# Nanobody side chains at a helix and strand surface of an Hsp20 protein

The site on this target, an Hsp20/alpha crystallin family protein from Thermoprotei, poses a mixed chemical problem. Its strands present backbone groups that need hydrogen-bond partners, while its helical surface intersperses hydrophobic side chains with charged ones. A binder must cover nonpolar surface without burying polar groups unpaired.

Target sequence: MSSFDEMFERVRREIRRLMREIEEEFEEDRPMWTTDGILEPLISMERFPDKYVLLIDLPYADLRALSIDLRGRRVIIECRLREEIRFSRWTVTREAVFNRYYTEVELPEDVDLAGAYIEKDDLKKIVKIVVPRRRI

Starting nanobody (VHH): QVQLQESGGGLVQAGGSLRLSCAASGSVTSNYSLTWYRQAPGKQREWVATMSPKGSTKYASSVEGRFTLSRDNAKNTVYLQMNSLKPEDTAVYYCNLGQRNIKYWGQGTQVTVSS

In silico complex, binder last:
């Protein structure tokens, strides 16, 4: 098996792990993906005295196609995968095919969107959104 | 929005016990998971234990048998009972709450175990 094959298998395992982790850590009856080929990316939100930091984990994404829309207190994130990912569940006859990430995240009430900024790590496929908090 | 507050850390002698608390407030649903991580100086953050939304638990091999998770749903609080503490358990302990696709981090609580 080539090193490229090994890398692609690692990415597939990471997405499967993300799907299982979401199902185990969130609502068990609600899948974090759709039959339309949409994945919800894992998001880590950390609060600091002066800011919020969102880290968005987008394995296998094509970050050249990243779309982030900041409207009021909503962040809308969409990004296609570099290639479709297919996998079959042992107990399900349908093939699952995924082609993009999509999610919406509501920010806290005390955000200052004017100072918000985005950093991308194309190597790790991680997107960081920093949103200042309003002083008062 | 979800905010987390860890508490219960401190200084304890080897062989002693502490109970950590992670209290969740804000837009917490009934179906959340809660994970404890710890980070010793100069090391990567390490997974300690997870409680699933349905209440099942998993533990890192280094703490299994010594640490126990429990939950108070009325208070949206998860506890980590740490018994038979060792100096190697010294770290900042972070709780992490997951609901839907979002993980929220607390600020951490220091646990120091002296020999």

All structures and changes in binding described here are computational predictions, and none is measured. Numbering is sequential along each chain and follows no antibody scheme.

In the starting model, binder N101, K103 and W105 pair their backbones with target I43 and M45, while binder P53 rests against target E25 and F26. Each candidate is made from, and compared with, the incumbent, the best design so far.

## 1. Y32N

Y32N, in CDR1, is predicted to diminish binding. Binder Y32 has no steady contact with the target, yet the asparagine candidate cannot be placed with confidence. The contacts do not explain this, although the ring may support the nanobody's own loops.

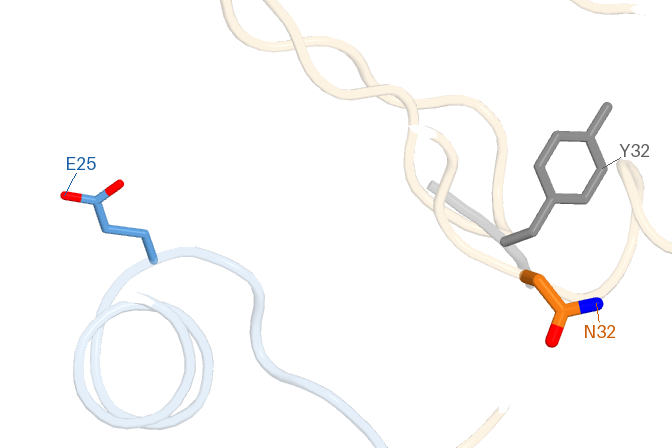
Y32N is shown with target E25, with the old side chain gray, the new one orange and target residues blue, as in all the close-ups. Dashes in these pictures mark polar contacts in a single prediction; the text follows the consensus of the predictions, so the two can differ.

## 2. R100N

With R100N in CDR3, the modelled interface deteriorates sharply. Binder R100 forms a salt bridge with target E40 and lies against M32, though close to the like-charged R30. Asparagine is shorter and neutral, and no reliable binding geometry emerges, which suggests that the arginine contributes more than the nearby repulsion costs.

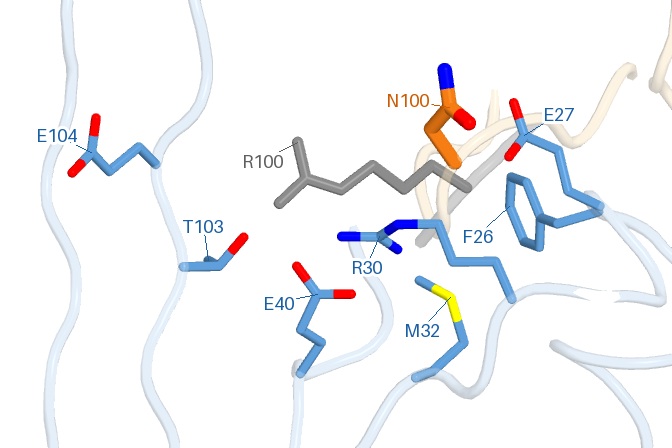
R100N is laid onto the earlier design's pose, with target residues including R30, M32 and E40.

## 3. Y104N

The CDR3 change Y104N comes out behind in the prediction. Binder Y104 covers target M45, a favorable pairing of an aromatic ring with methionine. A small amide probably cannot replace that surface, and the candidate's placement is uncertain.

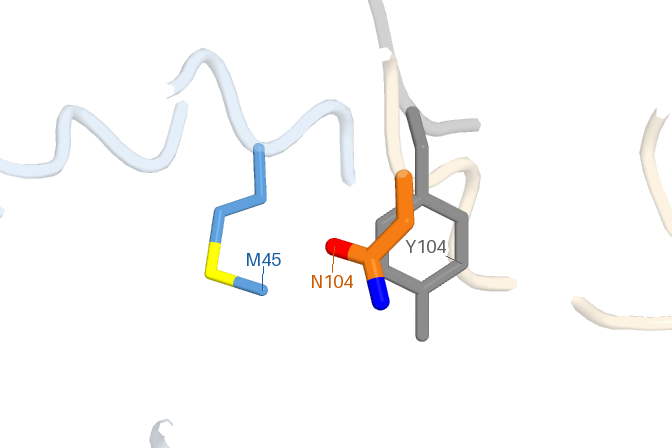
Y104N is shown with target M45.

## 4. G98L

G98L, in CDR3, is predicted to be advantageous. Binder G98 only grazes target F26. The leucine instead brushes target L42, the nanobody shifts, and binder N101 loses contact with target M32. Such light contacts explain little, but leucine may restrain the loop or add useful nonpolar bulk. G98L is carried forward.

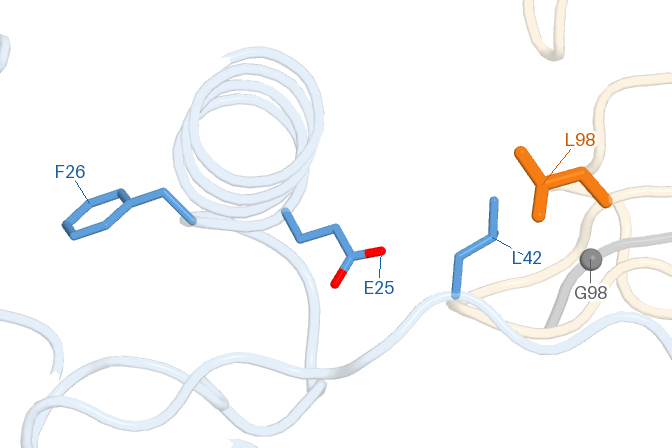
G98L is shown with target E25, F26 and L42.

## 5. R100K/I102D

The CDR3 pair R100K/I102D is predicted to be severely damaging, and no dependable pose results. Binder R100 has no steady contact in this incumbent, whereas I102 nestles against target I43 and V105. Placing a carboxylate against those hydrophobic residues is a plausible cause, but the two changes are not separated here.

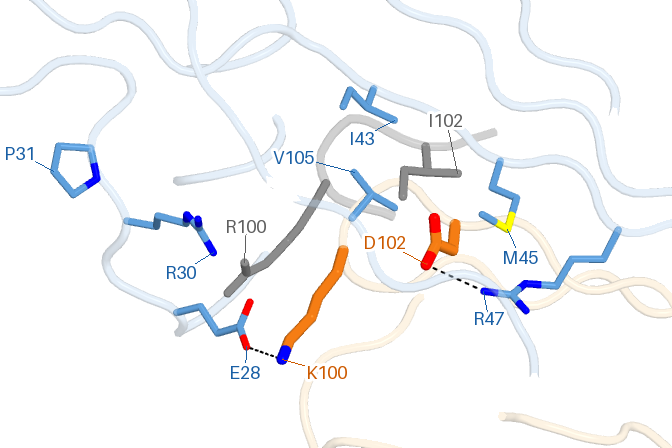
R100K/I102D is shown with target residues including R30, I43 and V105.

## 6. I102Y/Y104P

I102Y/Y104P, also in CDR3, falls far behind in the prediction, and the complex is poorly defined. Tyrosine may be too bulky for the isoleucine's place against target I43 and V105. Proline removes the ring that covers target M45 and may distort the paired backbone. Either change could be responsible.

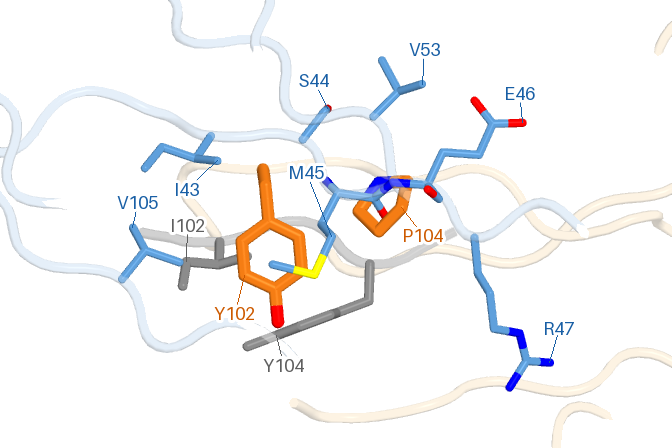
I102Y/Y104P is laid onto the earlier design's pose, with target residues including I43, M45 and V105.

## 7. R100M

R100M is predicted to diminish binding greatly. Methionine keeps much of this CDR3 side chain's length but removes its charge, and the model finds no convincing placement. Because binder R100 has no steady partner in the incumbent, direct contacts do not explain the loss. As with R100N, the missing positive charge may matter.

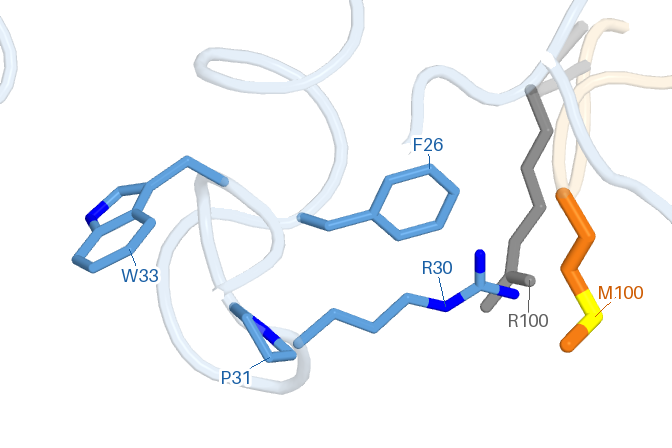
R100M is shown with target F26, R30, P31 and W33.

## 8. K103F

The modelled interface improves with K103F in CDR3. Binder K103 lies against target L42 and S44. Phenylalanine keeps the L42 contact and the backbone hydrogen bonds to target I43 and M45, and also reaches I15 and M19 on the helical surface. As the nanobody shifts, its framework residues Q44 and W105 gain contacts with target R10 and V11, respectively.

The ring appears to suit this hydrophobic space between strand and helix better than a charged amine does. K103F joins G98L in the incumbent.

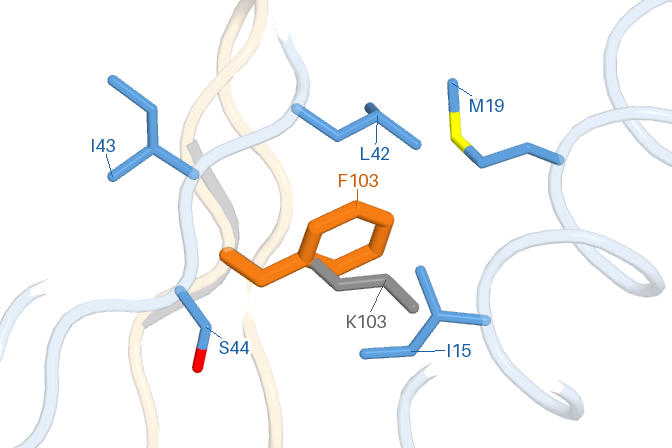
K103F is shown with the old binder laid onto the new pose, beside target residues including I15, M19 and L42.

## 9. N31S

N31S, in CDR1, leaves predicted binding essentially unchanged. Both polar side chains make only glancing contact with target D29, so little seems to depend on the choice. The change is not retained.

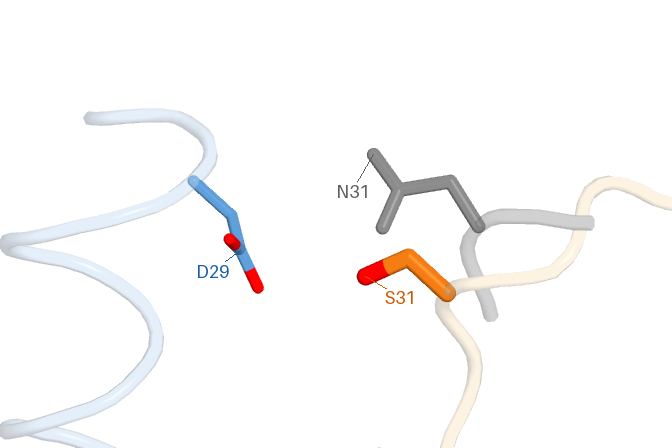
N31S is shown with target D29.

## 10. R100W

The prediction puts R100W behind the incumbent. At this stage, binder R100 in CDR3 again forms a salt bridge with target E40. Tryptophan gives that up and rests against target R30, a contact that apparently does not compensate for the lost ion pair.

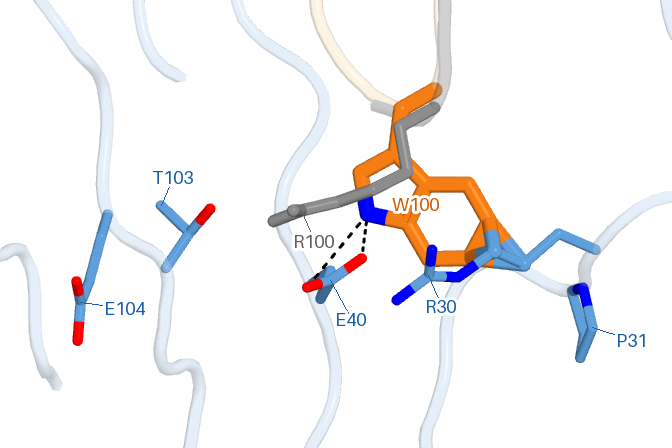
R100W is shown with target residues including R30 and E40.

## 11. N31S/R100K

N31S/R100K, spanning CDR1 and CDR3, is predicted to be tolerated, with no clear gain. Lysine preserves the salt bridge with target E40. Binder position 31 loses its faint contact with target D29, while binder S33 gains one with target F26.

Since N31S alone is neutral, lysine appears able to replace arginine in this background. That also points tentatively to I102D as the liability in candidate 5. The incumbent stays.

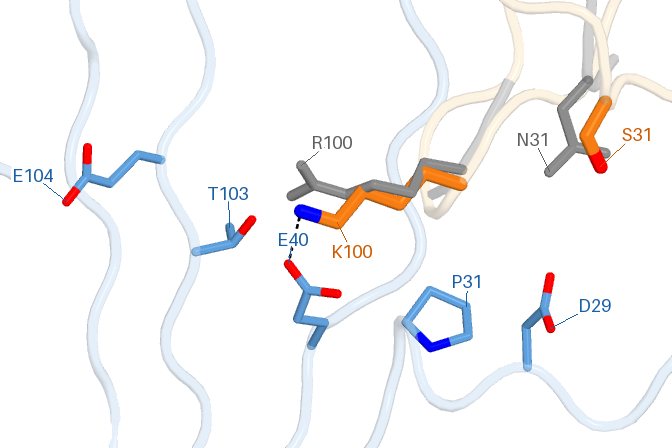
N31S/R100K is shown with target residues including D29 and E40.

## 12. T35L/K58R

T35L/K58R is predicted to boost binding. In CDR1, binder T35 scarcely reaches target L18, whereas leucine packs against it. In CDR2, binder K58 only skims target E21 and E25, whereas arginine forms a salt bridge with E21 and lies along R17, despite their like charges. Elsewhere, binder Q44 gains a hydrogen bond to target E6, binder R45 a salt bridge with target E46, and binder P53 a contact with target I22.

Both changes plausibly improve the fit to the helical surface, but neither is tested alone. Both are carried forward.

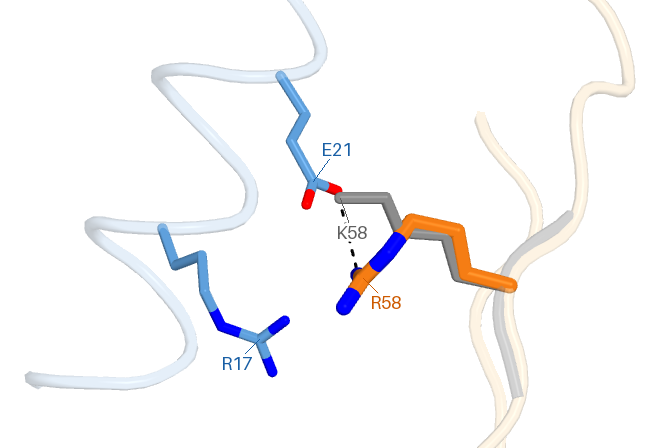
K58R is shown with the old binder laid onto the new pose, beside target R17 and E21.

## 13. K54R/N101W

Under K54R/N101W, the modelled interface deteriorates markedly. In CDR2, arginine keeps the lysine's contact with target F26 and forms a salt bridge with E25. In CDR3, tryptophan adds contacts with target M19 and L42 and keeps the backbone pairing with I43. However, it loses the asparagine's hydrogen bonds to the target's P41 backbone and to T103.

Those lost bonds are the likelier cause, although the pair does not isolate N101W. Added contact does not guarantee a better predicted interface.

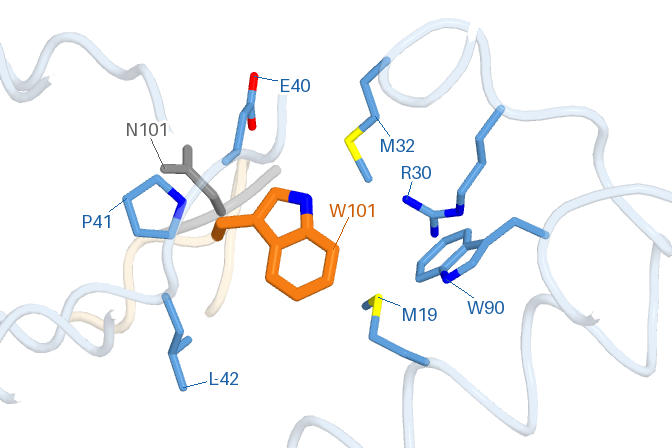
N101W is shown with target residues including M19, E40, P41 and L42.

## 14. F103K

F103K, which restores the original CDR3 lysine, is predicted to be highly damaging. Backbone pairing with target I43 and M45 survives, but the ring's packing against target V11 and I15 disappears. The nanobody shifts, binder Q44 loses its hydrogen bonds to target E6 and R10, and binder R45 leaves target M7. The phenylalanine thus appears to help seat the framework as well.

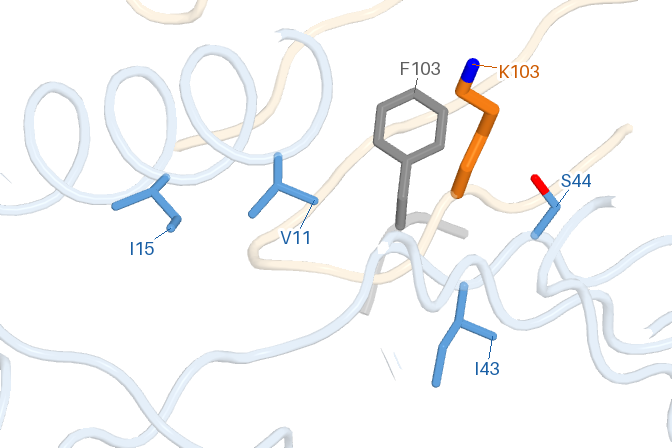
F103K is shown with target V11, I15, I43 and S44.

## 15. F103Y

F103Y comes out behind in the prediction. Tyrosine keeps the CDR3 backbone bonds and the contact with target I15, but touches target S44 in place of V11. Binder Q44, R45 and P53 lose their respective contacts with target E6, M7 and I22. The added hydroxyl probably fits poorly in this nonpolar space, so aromatic character alone seems insufficient.

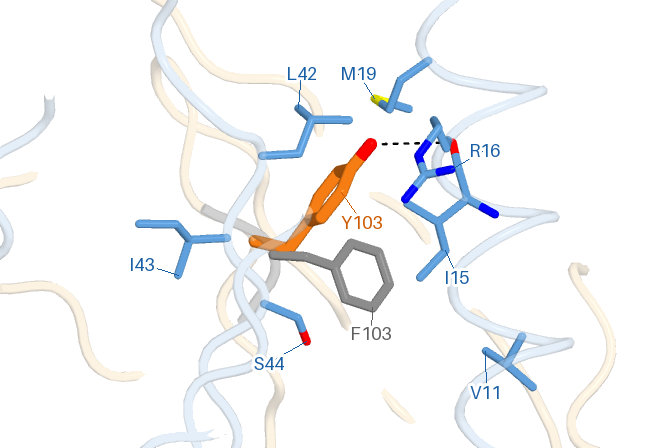
F103Y is shown with target residues including V11, I15 and S44.

## 16. G55A/Y104S

Predicted binding drops steeply with G55A/Y104S, and the pose is unresolved. Binder G55 in CDR2 has no steady target contact, though alanine could strain its loop. Serine in CDR3 removes the ring covering target M45. The result agrees with Y104N, but G55A may also contribute.

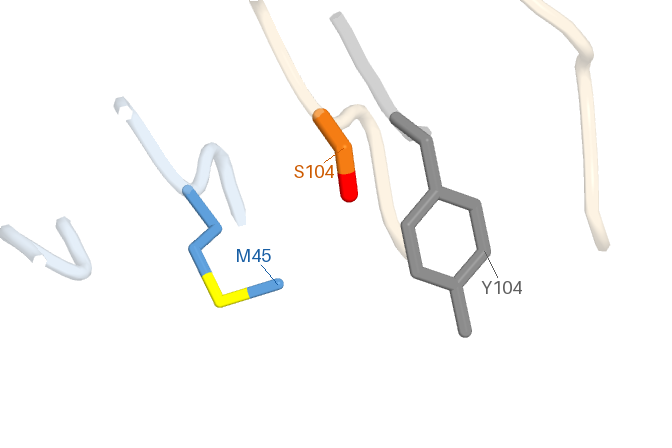
Y104S is shown with target M45.

## 17. T50I/F103P

T50I/F103P is predicted to be strongly damaging and yields no trustworthy arrangement. Binder T50 in CDR2 contacts target L18, where isoleucine adds bulk. Proline in CDR3 removes the ring that meets target V11 and I15, along with a backbone NH used in strand pairing. This makes F103P the likelier cause, although the effect of T50I remains unknown.

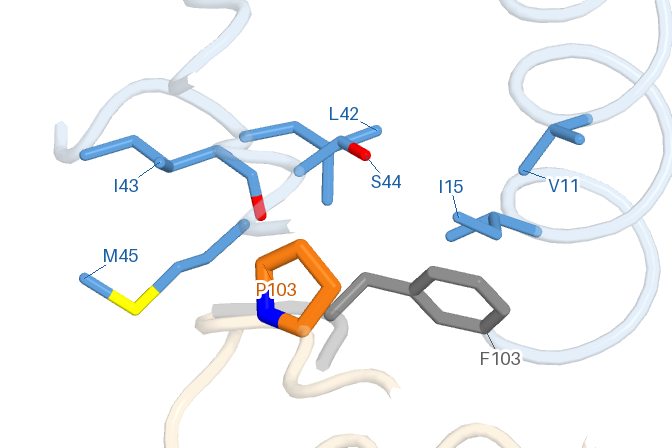
T50I/F103P is represented by F103P laid onto the earlier design's pose, with target residues including V11, I15, I43 and M45.

## The final design and what the target favors

The best design is candidate 12, which carries T35L/K58R/G98L/K103F. It comes out far ahead of the starting nanobody in the prediction, and its interface is modelled with confidence.

Final sequence: QVQLQESGGGLVQAGGSLRLSCAASGSVTSNYSLLWYRQAPGKQREWVATMSPKGSTRYASSVEGRFTLSRDNAKNTVYLQMNSLKPEDTAVYYCNLLQRNIFYWGQGTQVTVSS

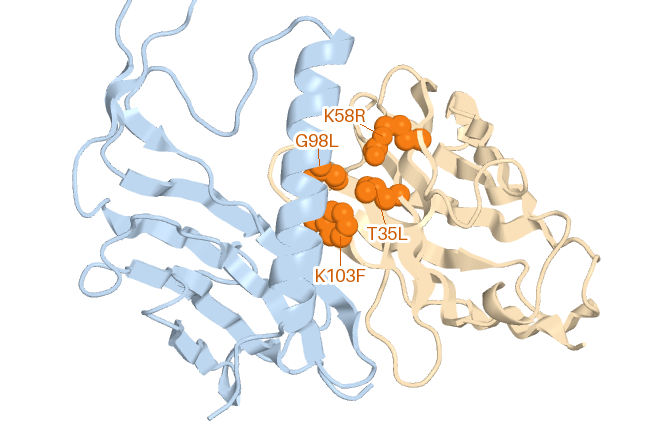
The final complex is shown with the target pale blue, the binder pale orange and the side chains that differ from the start as orange spheres.

The predictions favor a binder that pairs its backbone with target I43 and M45, through positions 101, 103 and 105, and also covers the hydrophobic helical surface. Phenylalanine at binder position 103 is the best-supported choice, joining the strand pairing to packing on target V11 and I15. Binder L98 contacts target I15, L18 and M19 in the final model, and L35 adds cover on L18. Along the strands, the predictions favor keeping binder I102 against target V105 and Y104 against target M45.

Around this core, the predictions favor matched polar groups: arginine or lysine at binder position 100 for target E40, and probably N101 for the target's P41 backbone and T103. Binder R58 pairs with target E21, although its benefit is known only together with L35.

The predictions disfavor a neutral residue at binder position 100, lysine or tyrosine at 103, and asparagine at 32 or 104. On the weaker evidence of paired changes, they also argue against tryptophan at 101, aspartate at 102 and proline in the paired stretch of CDR3.